# Tuning a nanobody against a P-type ATPase

The target was a cation-translocating P-type ATPase from Actinomycetota, possibly a single domain of it.

Target sequence: MPATETVRLDVEGMTCASCASRIERVLGKQDGVSEAVINYATGDAKVVFDPDLTGIGSLAEAVDKIGYGIRATEEHPAVPDAEVR

Starting nanobody, numbered sequentially rather than by an antibody scheme: QVQLVESGGGLVQPGRSLRLSCAASGYRISLYNVAWYRQAPGKQRELVASISDRGRTDYADSVKGRFTISRDNGKNTVYLQMNSLKPEDTAVYYCNVIYTDYWGQGTQVTVSS

Predicted starting complex, target first:
Amino acid sequence: MPATETVRLDVEGMTCASCASRIERVLGKQDGVSEAVINYATGDAKVVFDPDLTGIGSLAEAVDKIGYGIRATEEHPAVPDAEVR
Amino acid sequence: QVQLVESGGGLVQPGRSLRLSCAASGYRISLYNVAWYRQAPGKQRELVASISDRGRTDYADSVKGRFTISRDNGKNTVYLQMNSLKPEDTAVYYCNVIYTDYWGQGTQVTVSS
């Protein structure tokens, strides 16, 4: 069945720790997302998702719509996390 | 590194059509929102069309009804069909994976009578 993918994103505009929780909730509501974790201190986000159900563009757009910036910090999301990456 | 190769540009007369291709390697471009931008000499780069990872499209007002963006996931390629070309469409056309700094090399489109 579908493999999951992991992407690392940089989140901008967070002004409080509860912002991270809100972003995690929004990302977690996306169909196909199994994990969304935001590190408020660094702005790093880790999202694990099913690429048949959603994509990085849709995830980033969801965050943008609630008022936060998002950028990919890694450019190689196409390979499942099966090795060092 | 994302590798994006644009093709399909050229010199055409007004009213003609061209189809641009943006072929990606190194990862699945279908996971991202992809945009075509263009930049004419001395002008700022402007958004022309975009397609989301879910297939939703959006167009600049200046090209609505004339340009169509599409995606072929099996070929890892995004296309821009440009109909009814005008001299004002003359520019270098770039594809870009949105939320990244990676751009293709660009393909020149020149529309001249």

All structures and binding effects described here come from computation, not from experiment.

## Design 1: R56K and D101V

In the model, R56K with D101V left the binder about as sticky toward the target as before. The binder's Arg56 in CDR2 and Asp101 in CDR3 had formed salt bridges with target Glu61 and Arg71, respectively. Neither replacement kept a steady contact, which suggests that those bridges contributed little. The mutations were not kept.

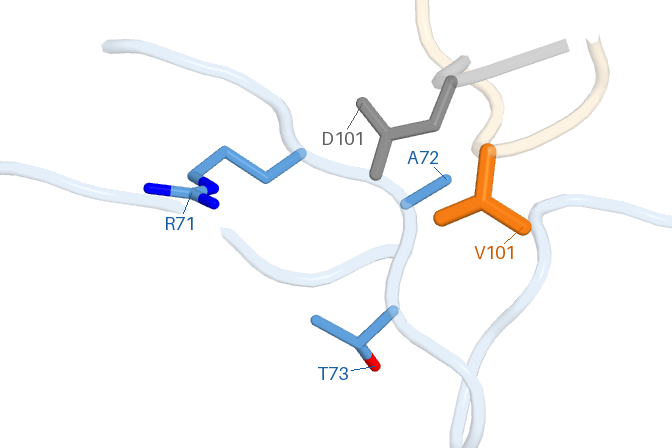
D101V near target Arg71, Ala72 and Thr73, with the old side chain in gray, the new one in orange and target residues in blue. Throughout, dashed lines are the polar contacts of just the one model drawn; the discussion ignores those that don't recur across predictions.

## Design 2: Y99H

In silico, the Y99H variant's affinity was on par with the starting design's. In CDR3, histidine preserved tyrosine's packing against target Ala60 and its backbone hydrogen bond with Ala72, but lost contact with Ile70. New contacts may have compensated: binder Leu31 reached target Phe49, and binder Asn33 hydrogen-bonded to target Glu61. Tyrosine stayed.

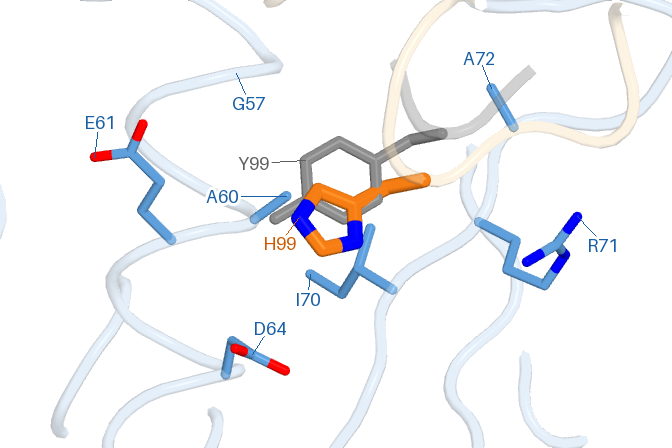
Y99H beside target Ala60, Ile70 and Ala72.

## Design 3: L31E

Following L31E, the binder was predicted to bind less tightly. Its Leu31, in CDR1, had rested against target Pro51 and Ile56 while making backbone hydrogen bonds with Ile56 and Gly57. The glutamate variant could not be placed reliably on the target and was dropped. A charge probably suits this nonpolar spot poorly.

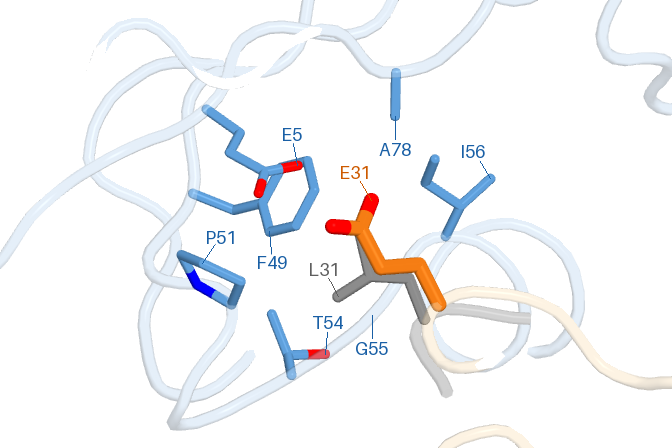
L31E among target Phe49, Pro51 and Ile56.

## Design 4: N33Q and T100L

The form carrying N33Q and T100L had a far weaker predicted grip and was discarded. Binder Asn33 in CDR1 had packed against target Gly57, while Thr100 in CDR3 only grazed target Arg71 and Ala72. No dependable binding arrangement emerged, and neither mutation can be singled out as the cause.

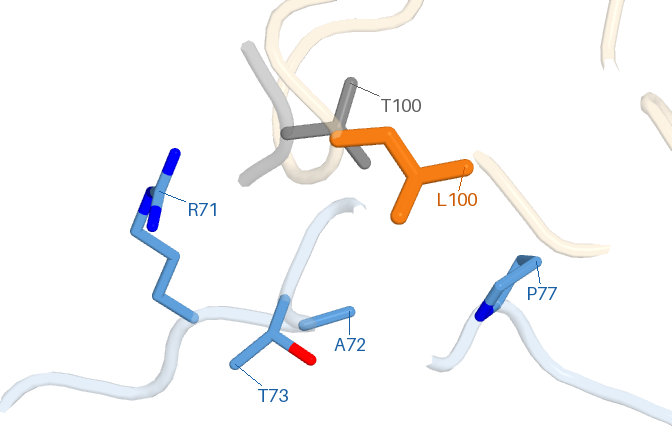
T100L near target Arg71, Ala72 and Pro77.

## Design 5: R56Y

As modelled, R56Y made the binder neither noticeably more nor less sticky, so it was not adopted. The salt bridge to target Glu61 disappeared, and tyrosine found no lasting partner. As in design 1, the bridge looked dispensable, perhaps because water competes well for charges on a protein's surface.

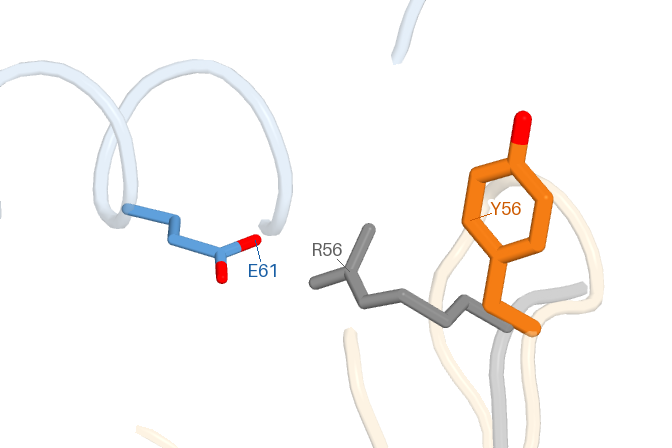
R56Y and target Glu61.

## Design 6: N33L and R54M

With N33L and R54M, computed affinity roughly matched the starting design's. In CDR2, Met54 packed against target Thr54, which arginine had only brushed. However, the binder's Leu33 hardly reached target Gly57, and its Asp53 lost a hydrogen bond to that glycine's backbone. A gain and a loss may have cancelled, and neither mutation was kept.

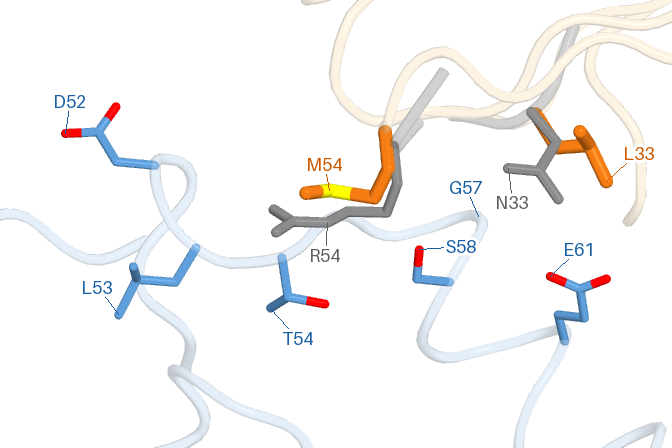
R54M and N33L near target Thr54, Gly57 and Ser58.

## Design 7: Y32L and D101Q

After Y32L and D101Q, the binder was expected to hold the target less tightly. Leu32 in CDR1 still met target Ile56, and binder Leu31 gained contact with target Phe49. Gln101 made a hydrogen bond to target Arg71 in place of the salt bridge. Either the lost ring or the lost charge could have mattered, although design 1 had tolerated losing that charge. The starting nanobody remained the best design so far.

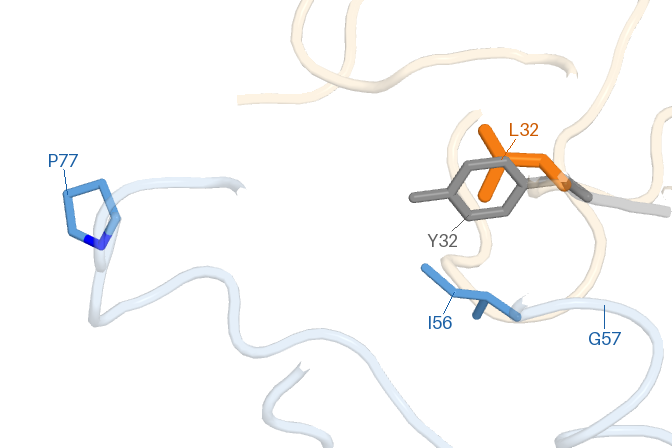
Y32L beside target Ile56, Gly57 and Pro77.

## Design 8: N33H

The N33H form gripped the target more tightly in the prediction. Asparagine had simply lain against target Gly57. Histidine packed against both Gly57 and Ser58, and hydrogen-bonded to the Gly57 backbone and to Glu61. Its compact ring can donate and accept hydrogen bonds, which seems to suit this polar stretch of helix. This became the best design so far.

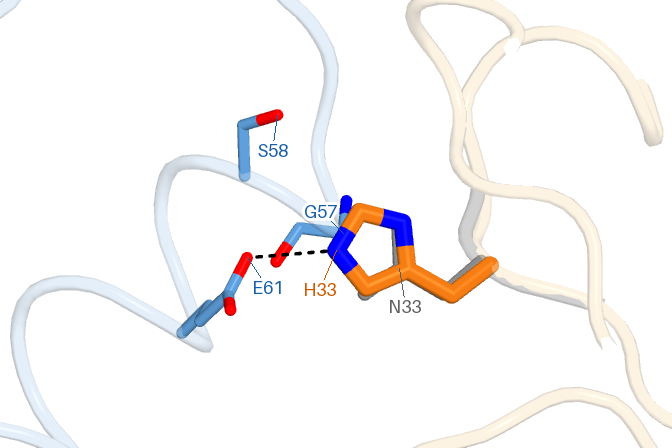
N33H beside target Gly57, Ser58 and Glu61.

## Design 9: I29V and T100F

In the model, adding I29V and T100F rendered the binder stickier. Where threonine had skimmed the surface, Phe100 settled against target Leu9, Ile56, Ala60, Ile70, Arg71, Ala72 and Ala78. Position 29 in CDR1 made no steady contact before or after. Covering that largely hydrophobic patch is a plausible source of the gain, but the mutations were never tested separately.

The binder also shifted. Its Arg28 formed a salt bridge with target Glu83, its Leu31 reached target Pro80, and its Tyr99 lost the backbone hydrogen bond with target Ala72. Both mutations were carried forward alongside N33H.

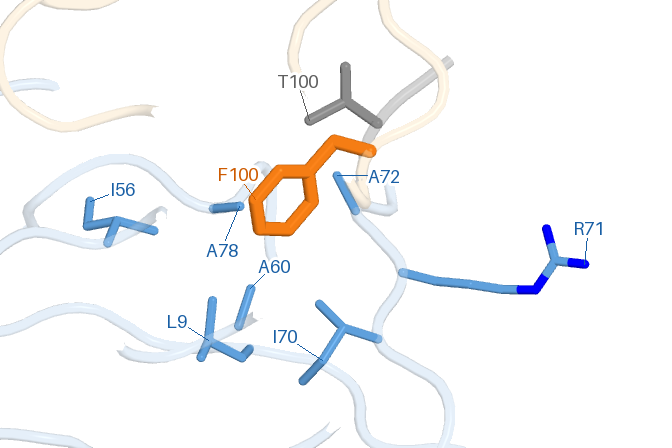
T100F among target Leu9, Ile56, Ala60, Ile70 and Ala72.

## Design 10: Y32F and Y99K

In silico, affinity with Y32F and Y99K declined relative to the best design so far. Lacking a hydroxyl, binder Phe32 packed against target Ile56 and Ala78 but lost the hydrogen bond to Ala78's backbone. Binder Lys99 gained a salt bridge with target Asp64 while giving up tyrosine's packing against Ala60 and Glu61. The bridge apparently could not offset the losses, and the pair was dropped.

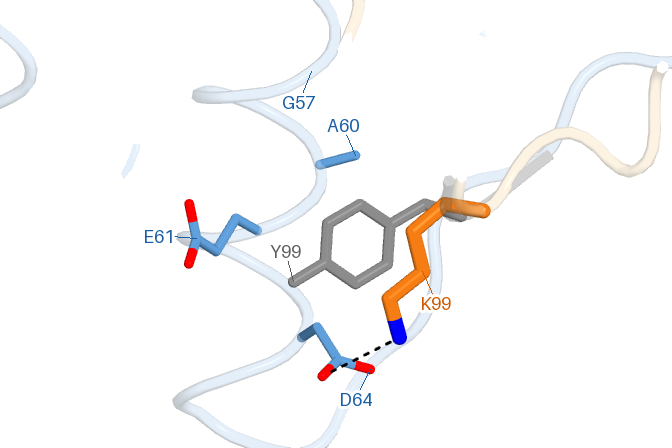
Y99K near target Ala60, Glu61 and Asp64.

## Design 11: G26N and F100Y

Following G26N and F100Y, predicted binding weakened, so neither was kept. Position 26 in CDR1 stayed in glancing contact with target Val79. Tyr100 retained only target Ile70 and Ala72 from phenylalanine's broad patch, and binder Tyr102 lost a hydrogen bond to the backbone of target Pro77. The added hydroxyl may be costly to bury among nonpolar residues, though replacing the flexible glycine could also have hurt.

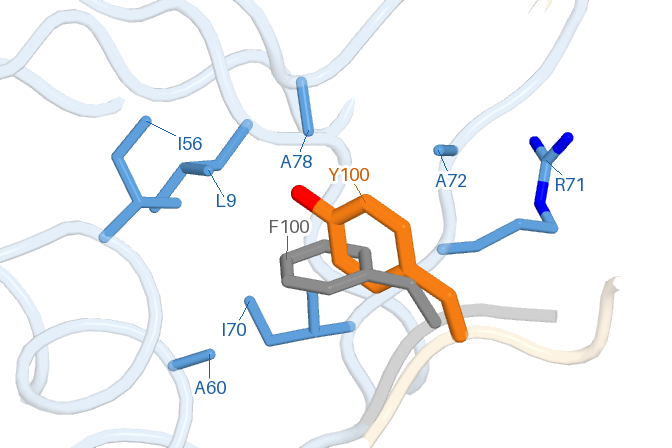
F100Y among target Ile56, Ala60, Ile70 and Ala72.

## Design 12: Y27N

The Y27N form was predicted to grip far less tightly and was set aside. Binder Tyr27, in CDR1, had only brushed target Val79 and Glu83, yet the variant had no convincing placement on the target. Such light contacts do not explain the loss. A large hydrophobic side chain here may support the loop's own shape.

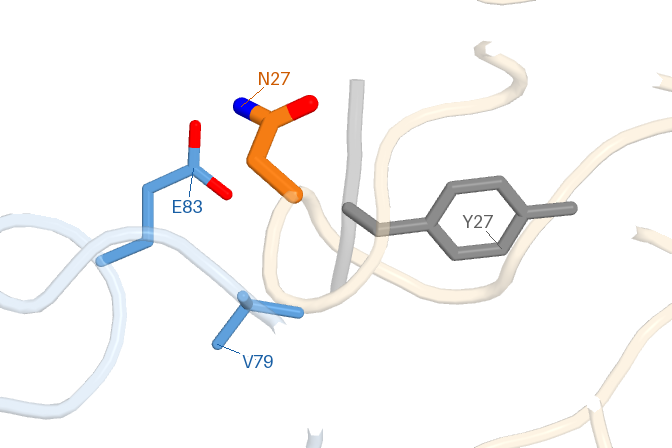
Y27N, overlaid on the earlier design's pose, near target Val79 and Glu83.

## Design 13: L31I

By calculation, L31I made the binder far less sticky. Leu31 had packed against target Ile56 and Pro80 and formed backbone hydrogen bonds with Ile56 and Gly57, whereas the variant could not be positioned with confidence. Isoleucine is similarly greasy but branches closer to the backbone, where it might disturb those bonds. Together with L31E, this suggests that both shape and polarity matter. Leucine stayed.

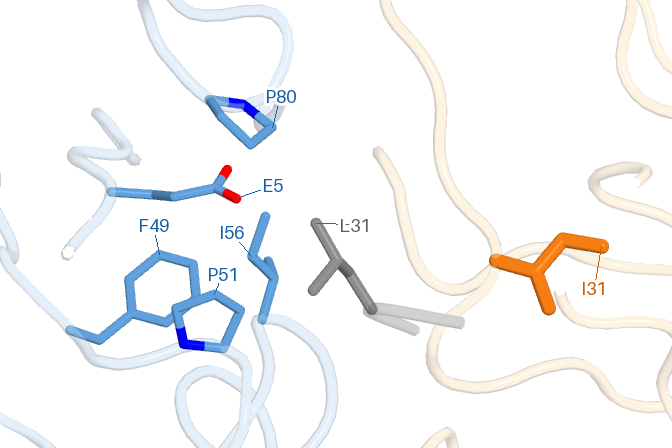
L31I, overlaid on the earlier design's pose, near target Pro51, Ile56 and Pro80.

## Design 14: H33L

The H33L variant's computed affinity fell below that of the best design so far. Leucine scarcely touched target Gly57 and could not reproduce histidine's hydrogen bonds to Gly57 and Glu61. As in design 6, binder Asp53 also lost its bond to the Gly57 backbone. Leucine probably cost more this time because histidine had offered more than asparagine. The mutation was rejected.

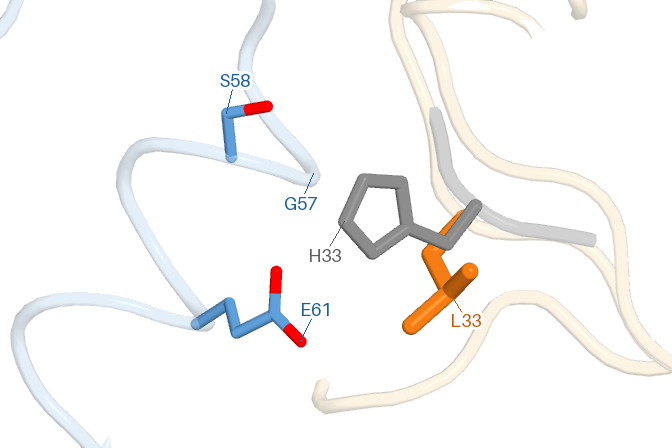
H33L beside target Gly57, Ser58 and Glu61.

## Design 15: Y27L

After Y27L, the binder was predicted to bind more tightly, making this the best design so far. The contacts do not explain why. Leu27 had no steady partner on the target, binder Phe100 lost contact with target Leu9 and Arg71, and binder Tyr102 lost its bond to target Pro77. Leucine may fit within CDR1 better than tyrosine while supplying hydrophobic bulk that asparagine lacked.

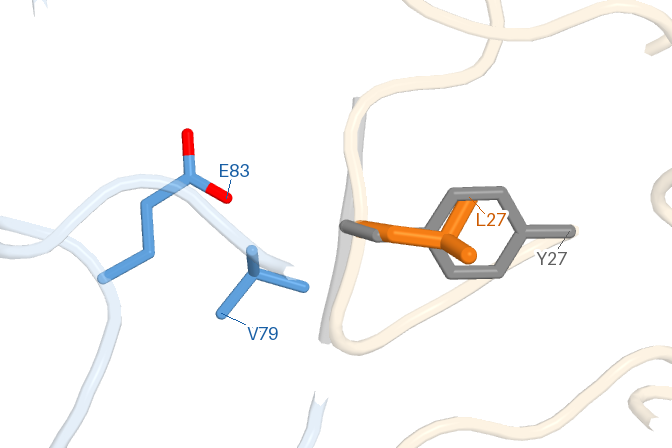
Y27L with target Val79 and Glu83.

## Design 16: H33Y

The H33Y form had a looser modelled grip and was not kept. Tyrosine packed against target Gly57, Ser58 and Glu61 and hydrogen-bonded to the latter two, while binder Phe100 regained target Leu9. What it lacked was histidine's hydrogen bond to the Gly57 backbone. Asparagine and leucine lacked it too, so that bond may matter more than extra packing.

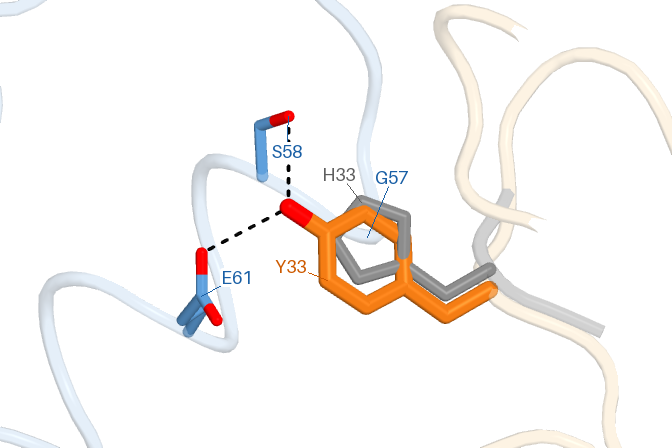
H33Y beside target Gly57, Ser58 and Glu61.

## Design 17: L27S

In silico, the L27S variant's affinity dropped far below that of the best design so far. Neither leucine nor serine touched the target consistently, so the cause was probably indirect. Like asparagine, serine is small and polar, and may leave CDR1 poorly supported. Leucine was retained.

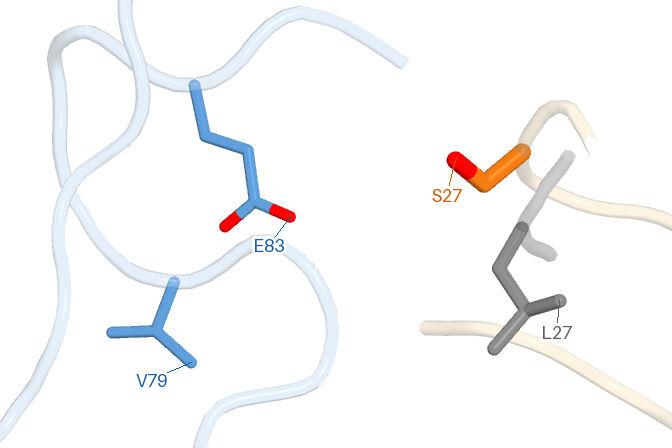
L27S with target Val79 and Glu83.

## What this target wants from a binder

The best overall was design 15, carrying Y27L, I29V, N33H and T100F. It was predicted to bind far better than the starting nanobody, with a confidently modelled interface.

Final sequence: QVQLVESGGGLVQPGRSLRLSCAASGLRVSLYHVAWYRQAPGKQRELVASISDRGRTDYADSVKGRFTISRDNGKNTVYLQMNSLKPEDTAVYYCNVIYFDYWGQGTQVTVSS

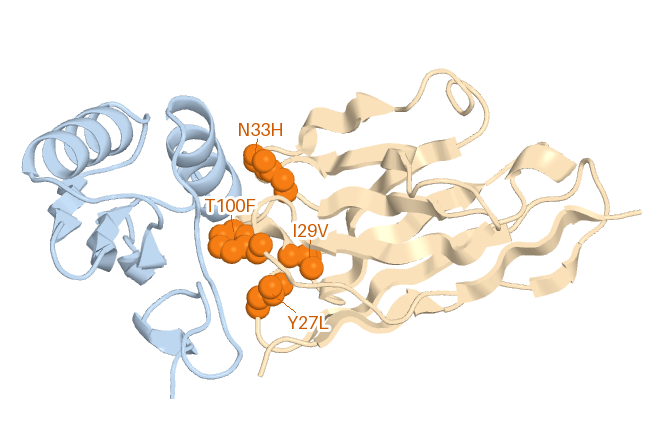
The final complex, with the target in pale blue, the binder in pale orange and side chains that differ from the start as orange spheres.

The predictions favor a binder that hydrogen-bonds to the target's backbone around the start of the Ile56 helix. In CDR1, that means leucine at 31, bonding through its backbone to target Ile56 and Gly57, and histidine at 33, linking target Gly57 and Glu61. In CDR2, Asp53 bonded to target Gly55, Gly57 and Ser58, while Arg54 bonded to the preceding loop at Pro51, Asp52 and Thr54. Binder Arg28 added a salt bridge to target Glu5, though its value was never tested.

They also favor aromatic packing nearby: phenylalanine at binder position 100 against target Ile56, Ala60, Ile70 and Ala72, tyrosine at 32 against Ile56, and tyrosine at 99 along Ala60, Glu61 and Asp64. Support for these rings comes from paired mutations, so their individual worth is less certain. Binder position 27 appears to need a hydrophobic residue even without touching the target, with leucine the best of those tried.

In the binder, the predictions argue against small polar residues at 27, glutamate or isoleucine at 31, leucine or tyrosine in place of His33, and probably a hydroxyl on the ring at 100. The salt bridges from Arg56 and Asp101 seemed expendable in the starting design, suggesting that close fit and backbone hydrogen bonds count for more here than paired charges.